The binder covers a mixed surface on a bacterial PemK/MazF family toxin from a type II toxin-antitoxin system. A nonpolar loop of proline and leucine lies beside a short helix bearing tryptophan, glutamate and histidine, with polar and charged residues around them. The binder is an antibody Fv, numbered sequentially along each chain. All structures and outcomes here are computed, and none has been tested experimentally.

Target: MTGSSDQPFIRRDVVLVNFLFSEETGSKRRPVLVLSSPEYHQGRQESVVAAVTSNTRRVLPGDLLMDDWEHAGLPLPSVVTGIIRTIKQGMIERKLGQVSDKDMANVEINLINTLGLKG

Starting design: VH: QVQLVQSGAEVKKPGSSVKVSCKASGGTSGVSLSSWVRQAPGQGLEYLGWIVAKYDSAKYNEKFKGRVTITADKSTSTAYMELSSLRSEDTAVYYCARKYVDLDNRTVKGDYWGQGTMVTVSS VL: DVVMTQSPLSLPVTLGQPASISCRSSQSLSISDEHVHLYWFQQRPGQSPRRLIYKGSNRDSGVPDRFSGSGSGTDFTLKISRVEAEDVGVYYCMQTYQSPETFGQGTKLEIK

Here is the predicted structure of the unmutated complex.
Amino acid sequence: MTGSSDQPFIRRDVVLVNFLFSEETGSKRRPVLVLSSPEYHQGRQESVVAAVTSNTRRVLPGDLLMDDWEHAGLPLPSVVTGIIRTIKQGMIERKLGQVSDKDMANVEINLINTLGLKG
Amino acid sequence: QVQLVQSGAEVKKPGSSVKVSCKASGGTSGVSLSSWVRQAPGQGLEYLGWIVAKYDSAKYNEKFKGRVTITADKSTSTAYMELSSLRSEDTAVYYCARKYVDLDNRTVKGDYWGQGTMVTVSS
Amino acid sequence: DVVMTQSPLSLPVTLGQPASISCRSSQSLSISDEHVHLYWFQQRPGQSPRRLIYKGSNRDSGVPDRFSGSGSGTDFTLKISRVEAEDVGVYYCMQTYQSPETFGQGTKLEIK
């Protein structure tokens, strides 16, 4: 915060994260969708995220093929996967964009089902 | 340096199908996204859908639900658009557009358009 | 679908004079303060479309600097600072804010 113009990231942000040890990508950097609230981020170093991939070959239960990937700052059709992770906030390099209202609503439906949060 | 070459003009009867091809020549690298757009005579542009050849994943404008199919052949760098149950209002020039994305650098390497394919539907 | 409305639909211009084309969307195409999901295309007579401007104001490779895009929210403008003979054609705006992608009706630029 001090000496920087960077803003805190928030829920719905698509951010670029440095995953140094992921074997699936062969890449150090991957996009993720921030799921956790600003309140969750206060007083801790963690954030809860969903992995985002341009591998659209198979959309599994809990995954969302985004309608509005360019809206979210992504160069290709992409999937918000049902793969939920906790990362350190310091792993976030920069914001790419935000998920559209429509896509985020569908992500939320998928999260409720994946986590078994039915009423 | 990449050129997209489309198949030639076609004259079709109502109720038949047409399949237009779009082949890339020259050096290509990265993940391709091919899109199809049409233009009726004297009219503007209308989006049909897209395919990512690497993943064989396609999506279509709901306006054409059930009538459009987009496929790709990675070995020949060719995308295809097939439109079935043709109507006279499907008479148009059909264009392919393709971009290549470098996933390592997360950058677009190019954005190219084919020359267009005239499809005429008449009885 | 997001409706894109262009004006004017026909634009006769004297060589060397400026030209301005407006595009209005039925909903905002801006996210935060950075991203504008609007594109401009040029279609010369007998040719396929060519992208001129991406993300509201960025010129594509090889596009002359006399072309500029501006605007935010629902109102966008393509300007040509000095029209040349090769600029004759139809100009389209396109949005990628919400699927499906949609185009304006086109603006035909002619030399008078």

Binder residues carry the label VH or VL, and unlabelled residues belong to the target. At the start, VH V31, VH L33, VH W50, VH V52 and VH V101 cover the loop of P75, L76 and P77. VH Y55 and VH S57 meet the stretch from S54 to R57, while VL gathers around H71. Each mutant is built on and compared with the reference, the best design so far.

## Mutant 1: three loops

VH S57L + VH K99Y + VL H37G is predicted to bind far worse than the starting design. In the reference, VH S57 hydrogen bonds to T56, VH K99 bonds to the P75 backbone, and VL H37 rests against H71. Leucine cannot replace serine's hydroxyl, and glycine removes the histidine ring. The mutant cannot be placed reliably on the target, however, and no single edit can be blamed.

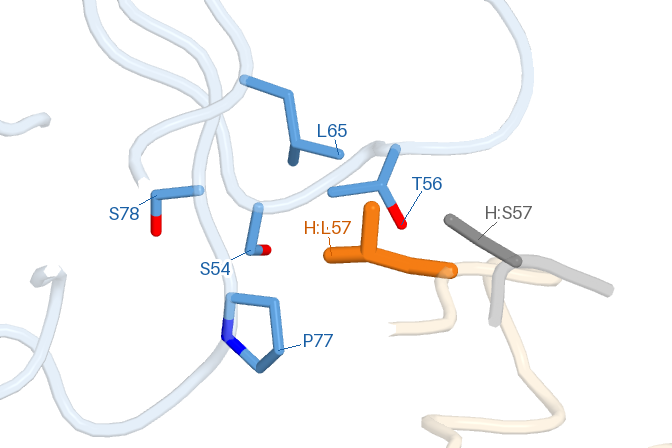
VH S57L laid onto the earlier pose, with the old side chain gray, the new one orange, and target residues including T56 and P77 blue. Throughout, dashed lines are the polar contacts of just the one model drawn; the description keeps to bonds found in a majority of the models.

## Mutant 2: smaller polar residues

With VH R106N + VL H35S, computed binding is essentially unchanged. VH R106 lies against L16 and P31, whereas asparagine contacts L16, P75 and L96 and bonds to the G73 backbone. VL S35 gives up a faint contact with L96. Gains elsewhere may offset losses near T56 and R57, and the reference stays.

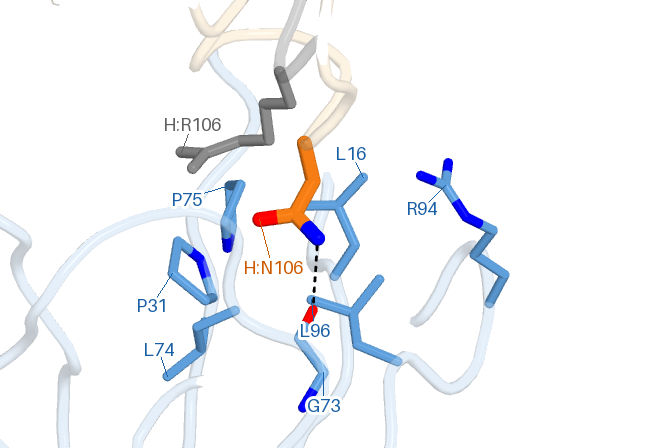
VH R106N near target L16, P31, G73, P75 and L96.

## Mutant 3: tyrosine and glycine

VH K99Y + VL T96G comes out behind in the prediction. Tyrosine keeps the lysine's hydrogen bond to the P75 backbone, but glycine loses most of the threonine's contact with E70. The neighbouring VL Y97 also loses its backbone bond to H71, though it gains another bond to that residue. Glycine may loosen this VL loop, but the two edits are not separated.

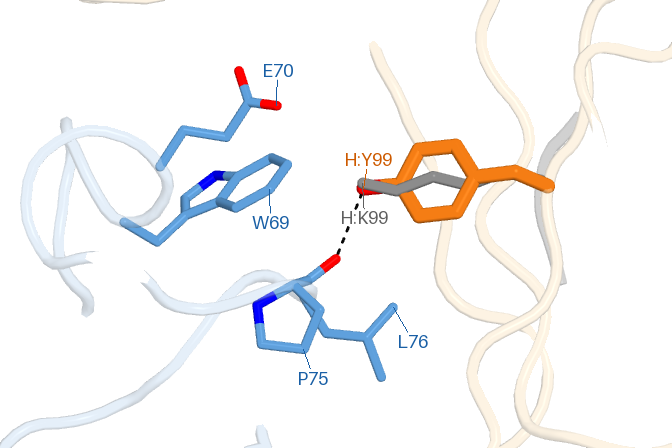
VH K99Y with target W69, E70, P75 and L76.

## Mutant 4: phenylalanine and glutamine

VH K99F + VL I31Q is predicted to diminish binding sharply. The original residues bond to the P75 backbone and lean on H71, respectively, and the new contacts are too uncertain to read. Unlike lysine or tyrosine, phenylalanine has no side-chain donor for a backbone carbonyl, which is one plausible cause.

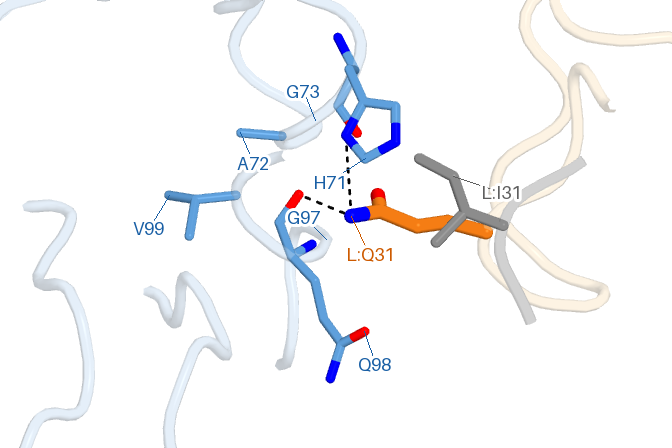
VL I31Q near target H71, G97 and Q98.

## Mutant 5: a ring at VH 57

Computed binding goes far down with VH S57F alone. The serine sits against T56 and bonds to both its side chain and its backbone, while the mutant has no dependable placement. Together with the earlier leucine, this suggests that the site suits a small polar residue better than a bulky nonpolar one.

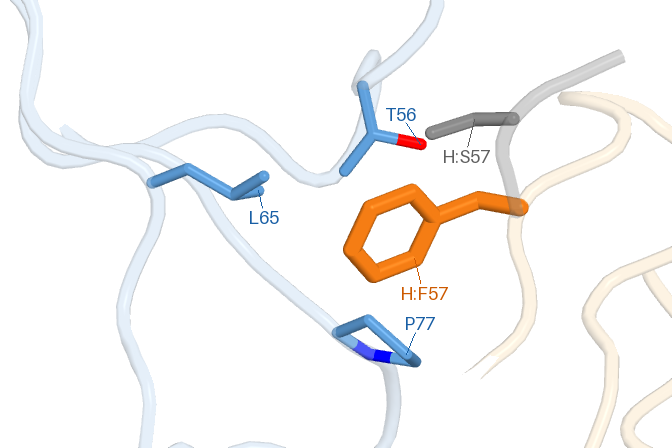
VH S57F beside target T56, L65 and P77.

## Mutant 6: histidine at VL 39

VL Y39H leaves predicted binding about level. Both rings only graze E70, and a new bond from VL H37 to the H71 backbone brings no clear benefit. The starting design remains the reference.

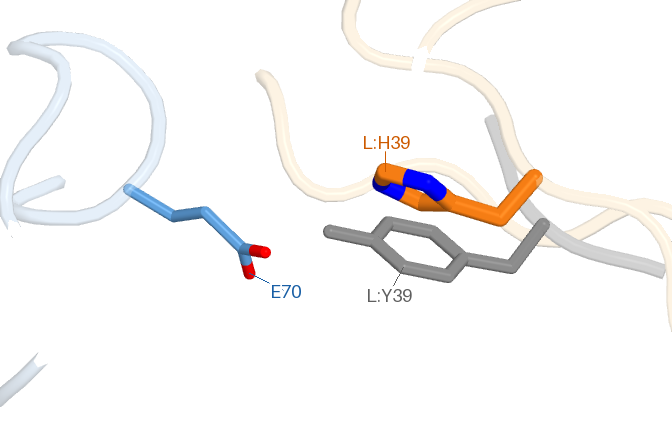
VL Y39H beside target E70.

## Mutant 7: glutamine at VH 106

VH R106Q is predicted to boost binding and becomes the reference. Arginine contacts L16 and P31, while glutamine settles against P31, P75 and L96. Elsewhere, VH D104 gains a salt bridge to R29 and VH L33 reaches L76, although VH S57 loses part of its hold on T56.

A neutral residue may suit this nonpolar patch flanked by target arginines. Removing the charge is no guarantee, since the shorter asparagine, paired with VL H35S, brings no gain.

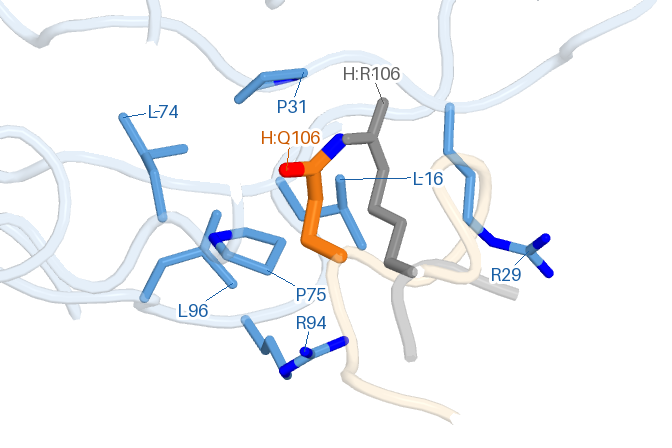
VH R106Q among target L16, R29, P31, P75 and L96.

## Mutant 8: tryptophan and lysine

Predicted binding is much weaker for VH N105W + VL H37K. Tryptophan contacts P31, S54, L74 and P75, but the backbone bond from VH N105 to R94 disappears. VL K37 gains a salt bridge to D68 while dropping the histidine's bonds to the E70 and H71 backbones. The large indole may force its loop into a less favorable arrangement, so that the new contacts fail to repay those lost.

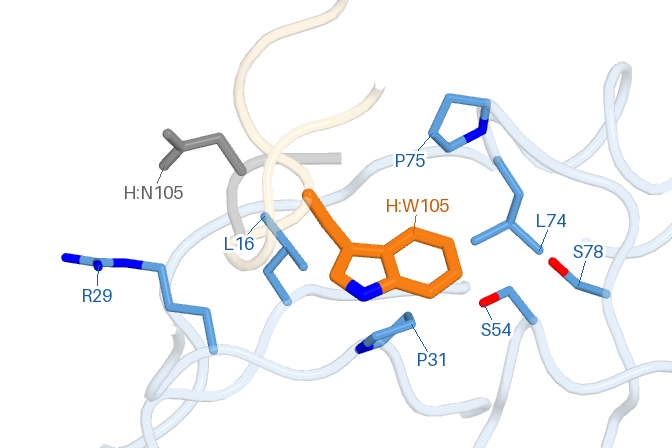
VH N105W with target P31, S54, L74 and P75.

## Mutant 9: modest changes in size

VH V31I + VL T96A is predicted to bind about as well as the reference and is not kept. Isoleucine meets L76 just as valine does. Alanine loses the threonine's hydrogen bond to E70 but stays in contact, which suggests that the hydroxyl is dispensable.

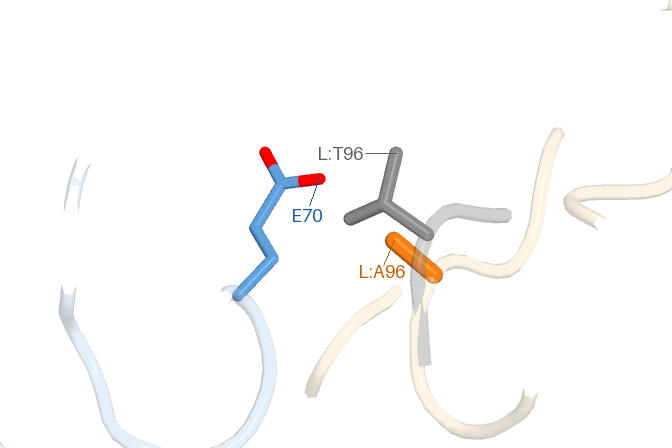
VL T96A next to target E70.

## Mutant 10: glutamine and histidine

Computed binding holds steady with VH D104Q + VL T96H, so the reference stands. VH Q104 exchanges the salt bridge to R29 for a bond to its backbone. VL H96 preserves the hydrogen bond to E70 and also touches W69. An exposed salt bridge competes with water, which may explain why a neutral bond can stand in for it.

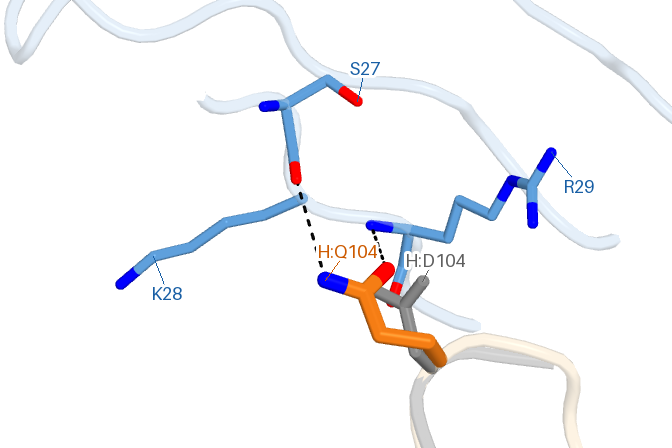
VH D104Q beside target S27, K28 and R29.

## Mutant 11: three larger side chains

VH L103F + VH T107H + VL S99R comes out far behind in the prediction. Phenylalanine keeps L76 and adds S54, histidine stays as peripheral as the threonine, and arginine keeps the bond to the D67 backbone while adding W69. These direct contacts do not explain the drop. The added bulk may disturb neighbours, as VH D104 switches from R29 to R30 and VH L33 leaves L76.

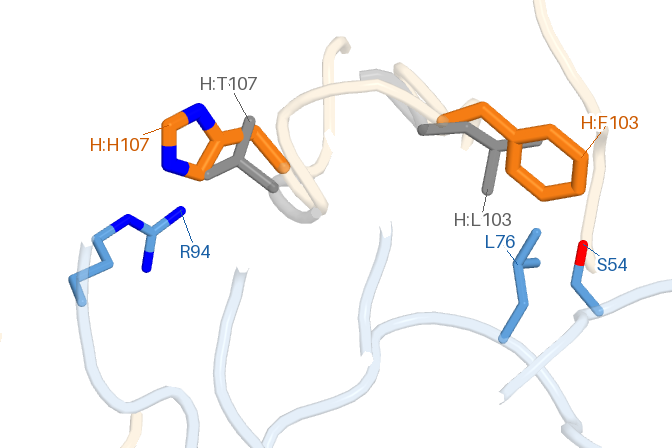
VH L103F + VH T107H with target S54, L76 and R94.

## Mutant 12: around the target helix

VL I31Q + VL H37K + VL T96H finishes level in the prediction and is not carried forward. Glutamine stays against H71, leaves Q98 and forms hydrogen bonds to R12 and H71. Lysine preserves the bonds to the E70 and H71 backbones, and VL H96 still bonds to E70. Tolerance of the first two edits here casts suspicion on their earlier partners, VH K99F and VH N105W, though the backgrounds differ.

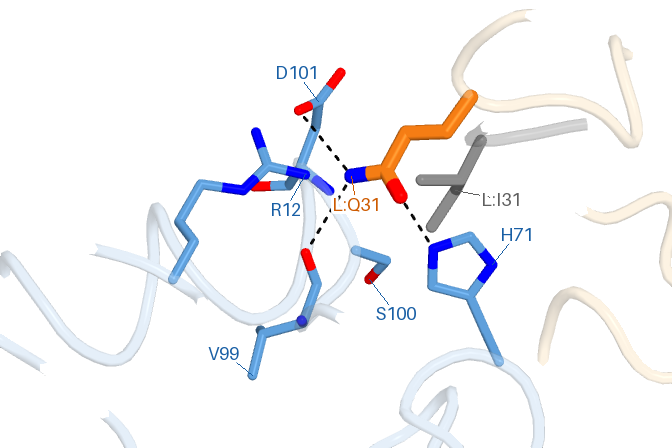
VL I31Q near target R12, H71, S100 and D101, with the old binder laid onto the new pose.

## Mutant 13: a ring and a charge reversal

Computed binding goes up with VL H35F + VL E101R, and both edits enter the reference. Phenylalanine trades the histidine's bond to the L96 backbone for broad contact along the strand from K95 to Q98. VL E101 holds a negative charge close to E70, and arginine turns that likely repulsion into a salt bridge. Either change could contribute.

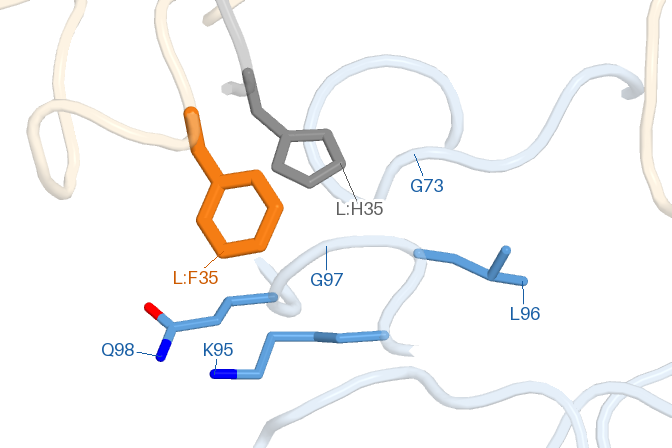
VL H35F along target K95, L96, G97 and Q98.

## Mutant 14: replacing two rings

VH W50V + VL F35D makes little difference to predicted binding, and the reference is retained. Valine touches W69 where tryptophan meets P77, and aspartate gives up the strand except for a glancing contact with G97. This hints that VL R101 matters more than VL F35 in the preceding gain, although the VH edit could mask a loss.

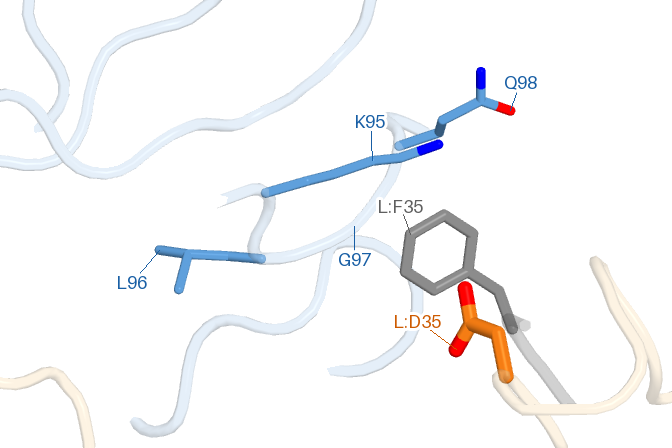
VL F35D beside the target strand from K95 to Q98.

## Mutant 15: adjacent tyrosines and a valine

VH N105Y + VH Q106Y + VL L38V is predicted to bind better and becomes the reference. VH Y105 lies against R29, replacing the asparagine's hydrogen bonds to R29 and R94. VH Y106 keeps P31 and P75 and exchanges L96 for L16. Neither residue at VL 38 makes a lasting target contact.

Nearby, the VH L103 backbone gains a bond to R30, while farther off VH K59 loses its salt bridge to D67. Aromatic rings plausibly suit both the arginine and the nonpolar patch, but no edit is isolated.

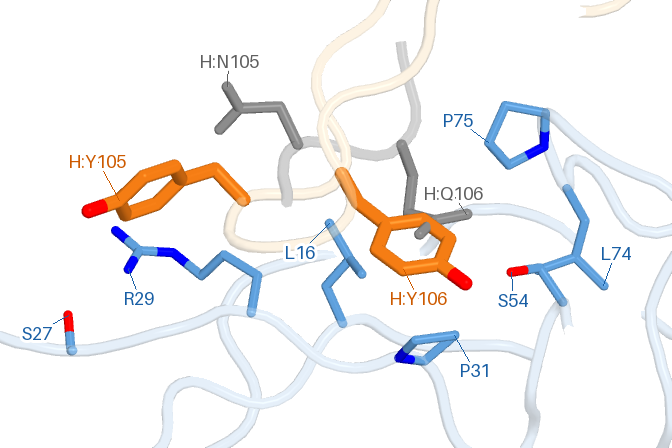
VH N105Y + VH Q106Y with target L16, R29, P31 and P75.

## Mutant 16: two charges and a ring

Predicted binding is about the same for VH K99Y + VH Y105L + VL E34A, which is not adopted. VH Y99 maintains the bond to the P75 backbone, leucine only skims R29 and L16, and alanine touches K95 without the glutamate's salt bridge. The contacts do not show why these losses cost so little. Tyrosine at VH 99 appears tolerable here, which makes VL T96G the likelier liability in mutant 3.

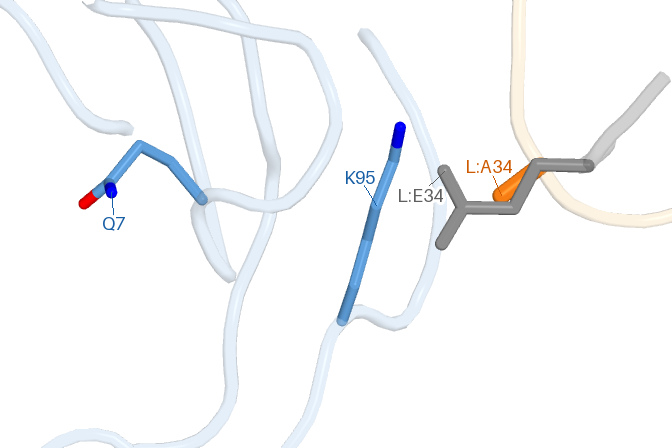
VL E34A near target Q7 and K95.

## The final design

Mutant 15 is the best overall, with predicted binding far stronger than at the start. It carries VH N105Y + VH R106Y + VL H35F + VL L38V + VL E101R.

Final design: VH: QVQLVQSGAEVKKPGSSVKVSCKASGGTSGVSLSSWVRQAPGQGLEYLGWIVAKYDSAKYNEKFKGRVTITADKSTSTAYMELSSLRSEDTAVYYCARKYVDLDYYTVKGDYWGQGTMVTVSS VL: DVVMTQSPLSLPVTLGQPASISCRSSQSLSISDEFVHVYWFQQRPGQSPRRLIYKGSNRDSGVPDRFSGSGSGTDFTLKISRVEAEDVGVYYCMQTYQSPRTFGQGTKLEIK

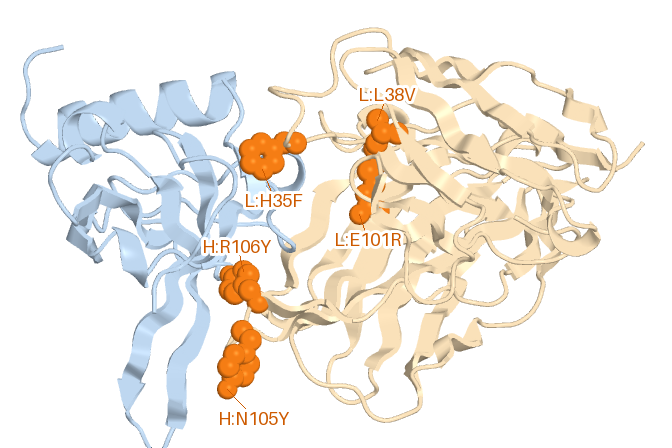
The final complex, with the target pale blue, the binder pale orange and side chains that differ from the start as orange spheres.

The predictions favor a nonpolar cover over P75, L76 and P77, supplied by VH V31, VH L33, VH W50, VH V52 and VH V101, with VL H37 and VL Y97 holding H71. They favor a neutral, fairly large residue at VH 106 against P31 and P75, and a positive one at VL 101 opposite E70. Rings at VH 105 and VL 35 accompany predicted gains, but both appear replaceable.

The predictions also favor keeping a small polar residue at VH 57 for T56 and a hydrogen bond donor at VH 99 for the P75 backbone. The clearest thing to avoid is nonpolar bulk at VH 57. Combined edits give more tentative warnings against phenylalanine at VH 99, tryptophan at VH 105, glycine at VL 37 or VL 96, and enlarging VH 103, VH 107 and VL 99 together.